Researcher: An arginine on a helix of the target, a chalcone isomerase domain-containing protein from the Elliptochloris clade, meets all three CDR loops of this nanobody.

Target sequence: MFRTSEDCKVTAEKEAKTGTQFPGTFCHLRKKDCPSIVGVGARAKRLLGVKNVDVYALGLYVDSAAVKEKVAPKYRDQAPGALSDSQQLLDEVACCNEVEKTLRIVVTSGLVNQSRFTKGIRESLTQPLQKAGALQPLDDFEARFAGAEFHKGMEVAFSNTRSGGLALRIGGKDAGVVDSQKFTDAFFGLYMGADPVSKDGRSSIARGLATLVAQP

Starting nanobody: QVQLQESGGGSVQAGGSLKLSCAASGRIGIIEEMGWFRQAPGQDREFVATIYTGGETYYADSVKGRFTISRDNAKNTGYLQMNSLKPEDTAVYYCAAEVKFNLFSPKEEIYWGQGTQVTVSS

Predicted structure:
């Protein structure tokens, strides 16, 4: 007798610093068989380098079946501990359009407002996008936040599309798609790349992906 | 390239009030965060209060309700109003400022003043 996939339900995760709950699955682009949580973290700010303030919580969800089908075969023969901090695995998942992934941000501080959000993305992504010759998506991204009023508890979700865009849901409202592969890759690179916004978040995601790819 | 100068320190009896000022100068651009720290003899430097460009404030529990932080962005100057002072508030008070804050980057650029003495007698 063997266990079925229903015996391995995905459990919600709590981000420890903020206490923010992240459901075990999250539906942005689809209505069922939705992506499953693989890691959580917080963007923390040191108040003048001394005291931490948690600015927002984040969770990454991935299509587990797609990871097992499209990514895991490349890693099946690797030693168990080797994948738990693998930048190569993180990059493979981050850049694979066939793996639907959703970054869910939950605002935890009044430091998050529209101006800081949009200017921060522009500041962080201008150089990588300039090298790629793809600056127009920055204007498109910013425009989708017009009229957004940030508050504690507000949710912002970002999902890649199969065609290489970044779909946005701002405060529960569909905000369309930024149609740029390079922008989408750079965006996920902020969290899954070598210089992540949240070191603990990247580590959590890496461990979750390693666990996932180790499954049959 | 940013200099911070504190003023307004001094001696006061318990229950009294003082107002500290911190003037920023140099090639400062926008100061995202200004704050106050204090250090009593033989102790580690302790966070007191901070204020962001948008007016958001944070206080240490030990001063909440007694101290009020504010800033004048046009003058690049921060203020700390200290009321109901206690002998335990005796310390050198340091101003600090952060000139770069990005929700999507962990980098921080922080500058410190030289400190001003506050003495609260019983």

Modeller: Every structure and outcome here is a computed prediction, with no binding measurement behind it. Numbering is sequential along each chain, not by an antibody scheme.

Researcher: In the binder's CDR3, Glu108 only grazes target Lys45 and Arg46. What does E108Q do?

Modeller: Predicted affinity holds about steady, so the start remains the running best. Gln108 hydrogen-bonds to the backbone of target Arg46, while binder Phe101 trades target Leu111 and Arg116 for Arg43. The gains and losses may cancel.

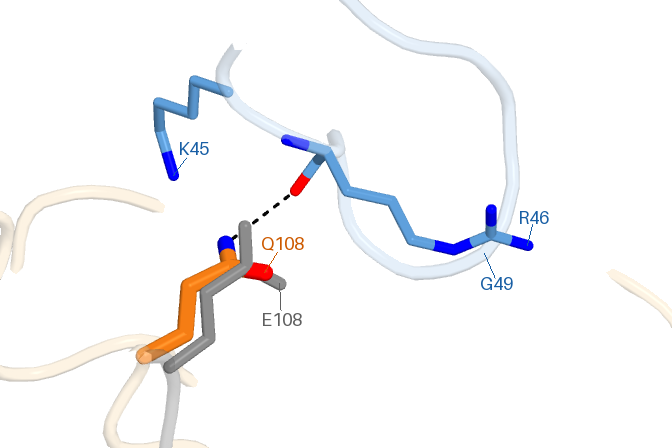
E108Q beside target Lys45, Arg46 and Gly49, with the old side chain gray, the new one orange and target residues blue. Each close-up shows one of several predicted models, with close polar atoms joined by dashes; the description keeps to bonds found in a majority of the models.

Researcher: Binder Tyr52, in CDR2, rests against target Lys45, Leu47 and Leu111. What about Y52L?

Modeller: Computed binding hardly moves, and the mutation is not kept. Leu52 only brushes those three residues. The thinner contacts don't explain why there is so little cost.

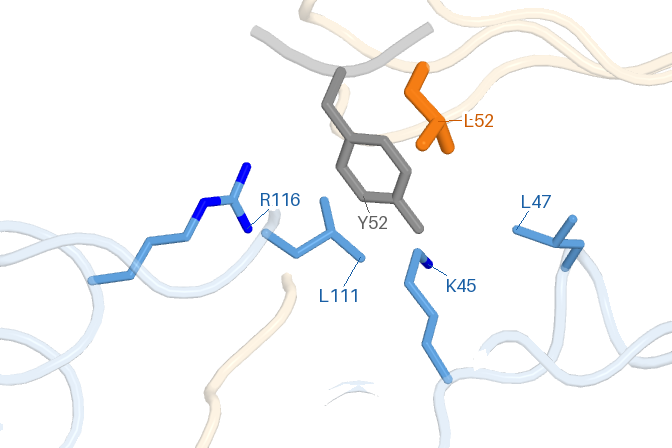
Y52L with target Lys45, Leu47, Leu111 and Arg116.

Researcher: And Y52I, replacing that same ring with a beta-branched side chain?

Modeller: Again the modelled interface is about as good as the start, which stays. Ile52 just reaches target Leu47, and binder Thr50 loses its contact there. Aliphatic side chains seem tolerated at this position without adding anything.

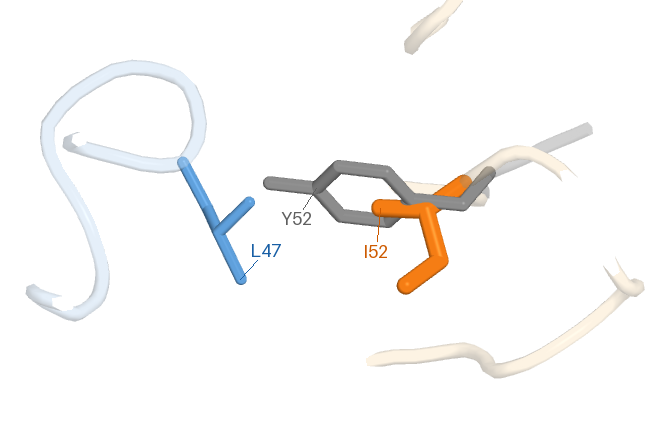
Y52I near target Leu47, with the old binder laid onto the new pose.

Researcher: Y52F keeps a ring facing that patch and removes the hydroxyl. How does it fare?

Modeller: Predicted affinity rises sharply, making this mutant the running best. Phe52 retains all three packing partners. Binder Thr50 gains target Leu48, binder Tyr58 gains target Leu111, and binder Glu108 pairs with target Arg46, though a backbone hydrogen bond to target Ser124 goes. Probably this greasy patch prefers a ring without a polar tip; leucine and isoleucine shed the hydroxyl too, but sacrifice the packing.

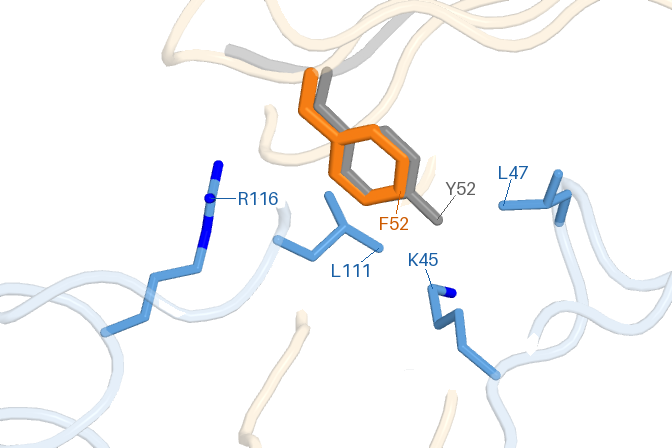
Y52F among target Lys45, Leu47, Leu111 and Arg116.

Researcher: With Phe52 in place, binder Glu33 in CDR1 forms a salt bridge with target Lys45, lies against Leu47 and Leu48, and hydrogen-bonds to the Leu48 backbone. What follows from E33D?

Modeller: Computed binding goes down a long way. Asp33 keeps the salt bridge and Leu48 packing but loses Leu47 and the backbone bond. Binder Glu56 also parts from target Leu111 and Arg116. Since the charge is unchanged, reach appears to matter.

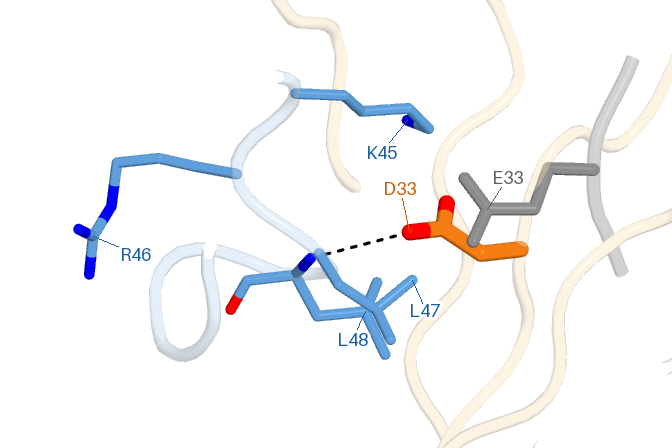
E33D with target Lys45, Arg46, Leu47 and Leu48.

Researcher: Binder Tyr58 in CDR2 touches target Leu47, Val53 and Leu111 and hydrogen-bonds to Ser109. What happens with Y58F?

Modeller: The modelled interface improves, and Y52F+Y58F becomes the running best. Phe58 keeps the packing without the Ser109 bond, and binder Thr53 gains a hydrogen bond to target Arg116. The hydroxyl's bond may not have repaid the cost of taking it out of water.

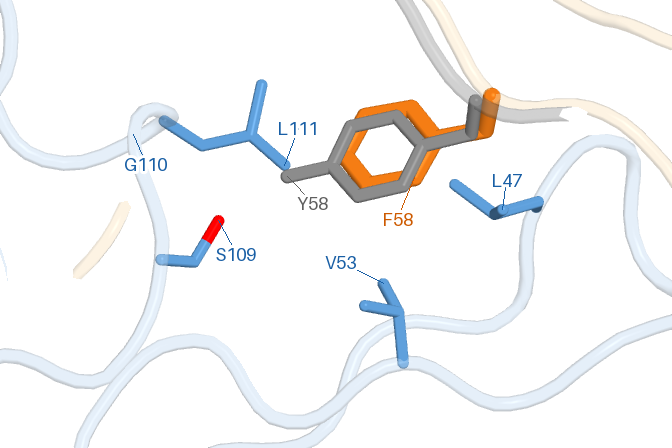
Y58F beside target Leu47, Val53, Ser109 and Leu111.

Researcher: In CDR3, binder Leu103 nestles against target Val112, Arg116 and Phe117, while its backbone bonds to target Arg43 and Tyr56. How does L103F compare?

Modeller: Predicted affinity falls steeply. Phe103 keeps the backbone bonds but leaves Phe117, reaching target Lys45, Val55 and Leu111. The salt bridge from binder Glu33 to target Lys45 disappears, so the bulkier ring may be disturbing its surroundings.

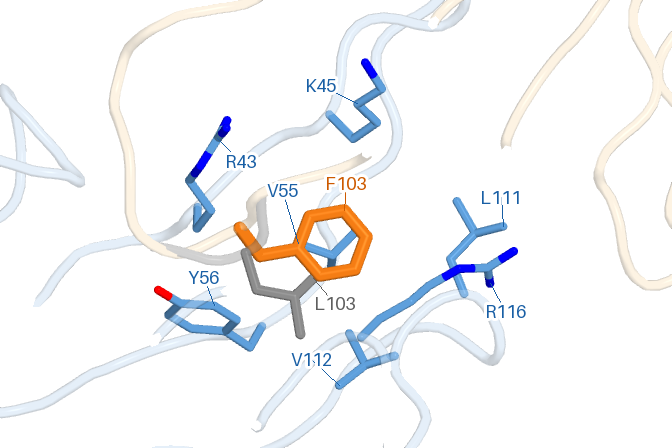
L103F among target Arg43, Lys45, Val55, Tyr56, Leu111, Val112 and Arg116.

Researcher: Next door, binder Asn102 sits on target Gly120, hydrogen-bonding to its backbone and to Ser124, while its own backbone bonds to Arg43. What of N102H?

Modeller: Computed binding goes down. Of those contacts, His102 retains only the bond to Arg43. Histidine is polar too, but its ring probably cannot match the small amide's geometry against the helix.

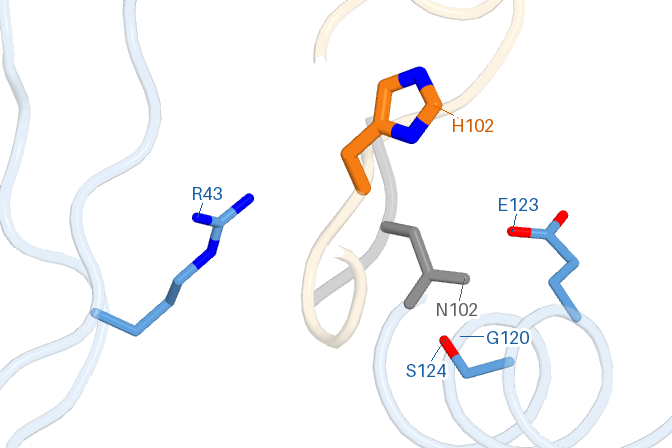
N102H with target Arg43, Gly120, Glu123 and Ser124.

Researcher: Binder Ser105, also in CDR3, makes another backbone bond to target Arg43. What does S105K bring?

Modeller: The modelled interface deteriorates. Lys105 keeps that bond and leans on target Ser124, but binder Glu108 switches from target Arg46 to Lys45, and binder Thr53 releases target Arg116. Extra positive charge may be unwelcome at such a basic site.

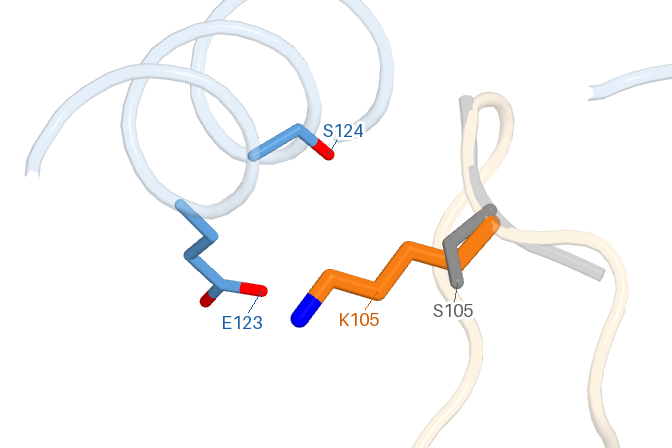
S105K near target Glu123 and Ser124.

Researcher: Binder Gly54 in CDR2 makes only a glancing contact with target Arg116. And G54P?

Modeller: Predicted affinity falls. Pro54 presses against Arg116, but the hydrogen bond from neighbouring binder Thr53 is lost. Proline may restrict a turn that relies on glycine's backbone freedom.

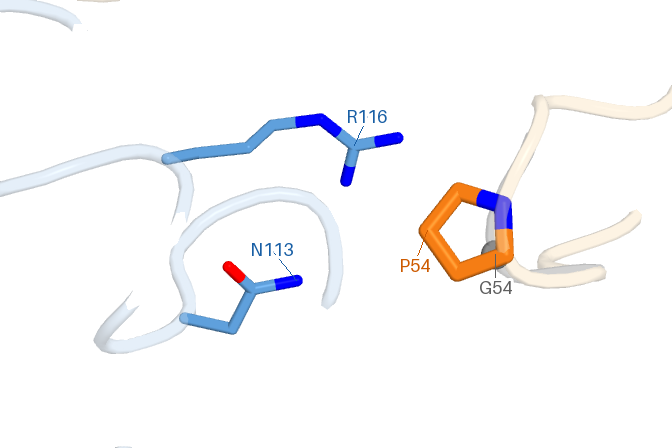
G54P beside target Asn113 and Arg116.

Researcher: Back at binder Asn102, with its bonds to target Gly120 and Ser124, what does N102I do?

Modeller: It brings a large fall in predicted affinity. Ile102 holds only the backbone bond to target Arg43, and binder framework Phe47 comes away from target Leu47, Leu48 and Val50. As with histidine, losing the amide's fit to the helix is the likely cause.

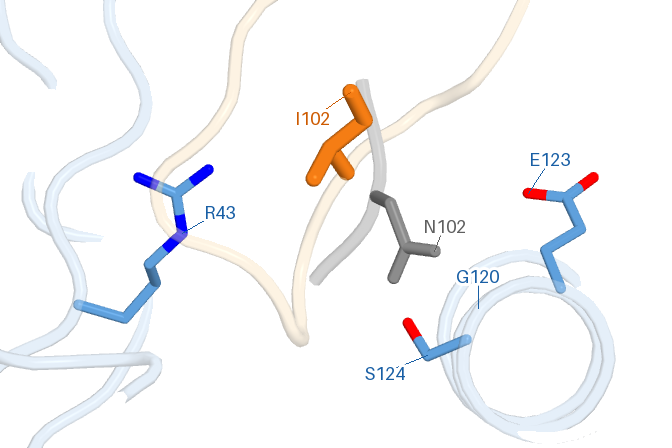
N102I with target Arg43, Gly120, Glu123 and Ser124.

Researcher: Binder Thr53 in CDR2 hydrogen-bonds to target Arg116. What if T53E puts a negative charge there?

Modeller: Computed binding is essentially level, so the running best keeps threonine. Glu53 forms a salt bridge with Arg116. That arginine already pairs with binder Glu56, so another acid may offer little over the hydrogen bond it replaces.

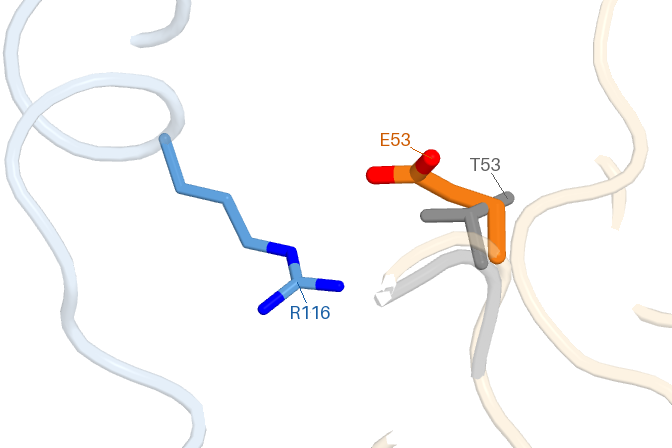
T53E next to target Arg116.

Researcher: Binder Phe101 in CDR3 spans target Lys45, Leu111 and Arg116. How does F101L turn out?

Modeller: The modelled interface deteriorates badly. Leu101 still meets Lys45 and Arg116 but misses Leu111. Binder Thr53 loses its bond to target Arg116, and binder Leu103 leaves target Phe117, suggesting that the ring also helps seat other residues.

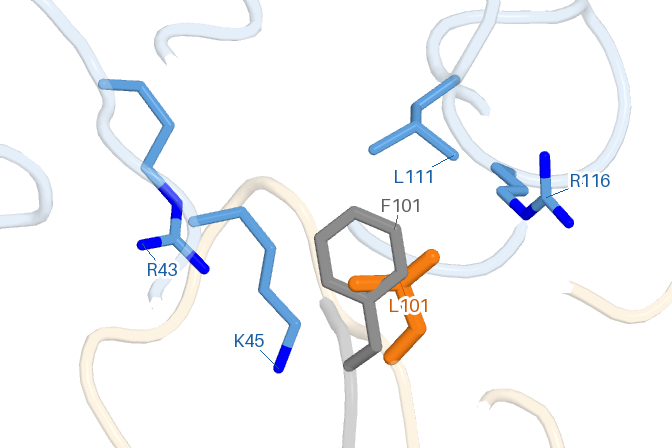
F101L among target Arg43, Lys45, Leu111 and Arg116.

Researcher: What about L103M, a flexible chain where the binder's leucine meets target Val112, Arg116 and Phe117?

Modeller: Computed binding goes down heavily. Met103 keeps those partners and adds packing with target Val55 and Tyr56, so its own contacts don't explain the result. Farther off, binder Phe47 and Thr50 lose target Leu48, which may reflect a shift in the whole binder's seating.

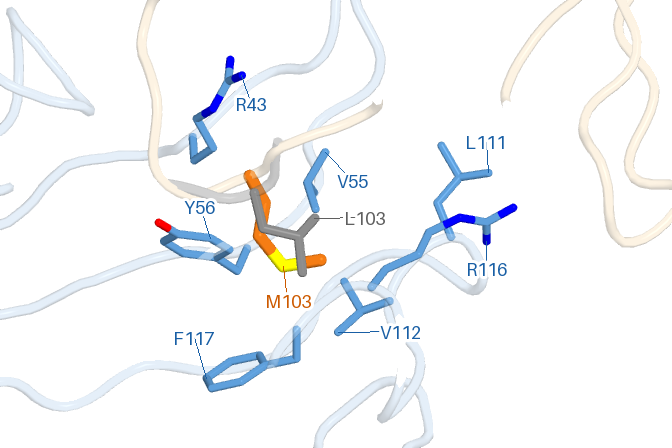
L103M with target Arg43, Val55, Tyr56, Val112, Arg116 and Phe117.

Researcher: Binder Gly35 in CDR1 lies just within reach of target Leu48. What comes of G35M?

Modeller: Predicted affinity falls markedly. Met35 only skims target Leu47. Although binder Trp112 picks up target Leu48, binder Glu33 loses its packing against both leucines and its bond to the Leu48 backbone. Glycine probably leaves room that the target loop needs.

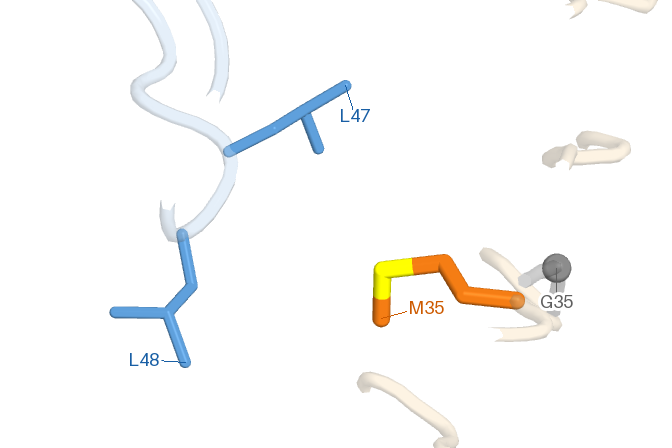
G35M beside target Leu47 and Leu48.

Researcher: And F101M, replacing the binder ring that lies across target Lys45, Leu111 and Arg116?

Modeller: Here the modelled interface deteriorates severely. Like leucine, Met101 keeps Lys45 and Arg116 but misses Leu111, and binder Thr53 and Leu103 suffer the same losses. Hydrophobicity alone seems no substitute for the broad, flat ring.

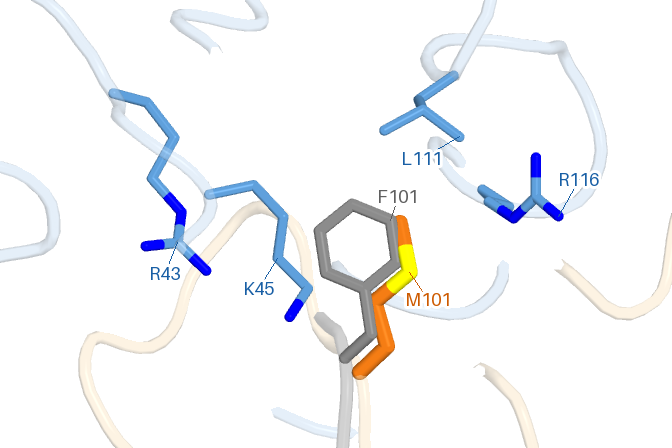
F101M among target Arg43, Lys45, Leu111 and Arg116.

Researcher: Which design comes out best overall?

Modeller: Y52F+Y58F, whose predicted affinity is far above the start's and whose interface is modelled with confidence.

Final sequence: QVQLQESGGGSVQAGGSLKLSCAASGRIGIIEEMGWFRQAPGQDREFVATIFTGGETFYADSVKGRFTISRDNAKNTGYLQMNSLKPEDTAVYYCAAEVKFNLFSPKEEIYWGQGTQVTVSS

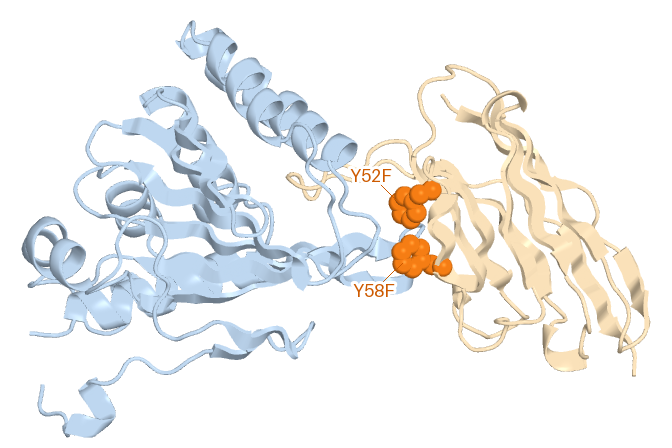
The whole final complex, with the target pale blue, the binder pale orange and the Y52F+Y58F side chains as orange spheres.

Researcher: So what does this target want from a binder?

Modeller: The predictions favor rings without hydroxyls at binder positions 52 and 58, covering target Leu47 and Leu111. In CDR3 they favor aromatic Phe101, the small amide of Asn102 against target Gly120 and Ser124, and leucine at 103 over phenylalanine or methionine. Binder Phe104 sits among target Phe117, Ile121, Leu190 and Tyr191, though no mutant tests it.

In CDR1, the predictions favor Glu33, long enough to reach both target Lys45 and the Leu48 backbone, with space left at Gly35. They argue against proline at binder position 54 and lysine at 105, and show no clear gain from another salt bridge to target Arg116. Above all, avoid shortening binder Glu33, crowding position 35 or reshaping positions 101 to 103, even when a replacement makes more contacts.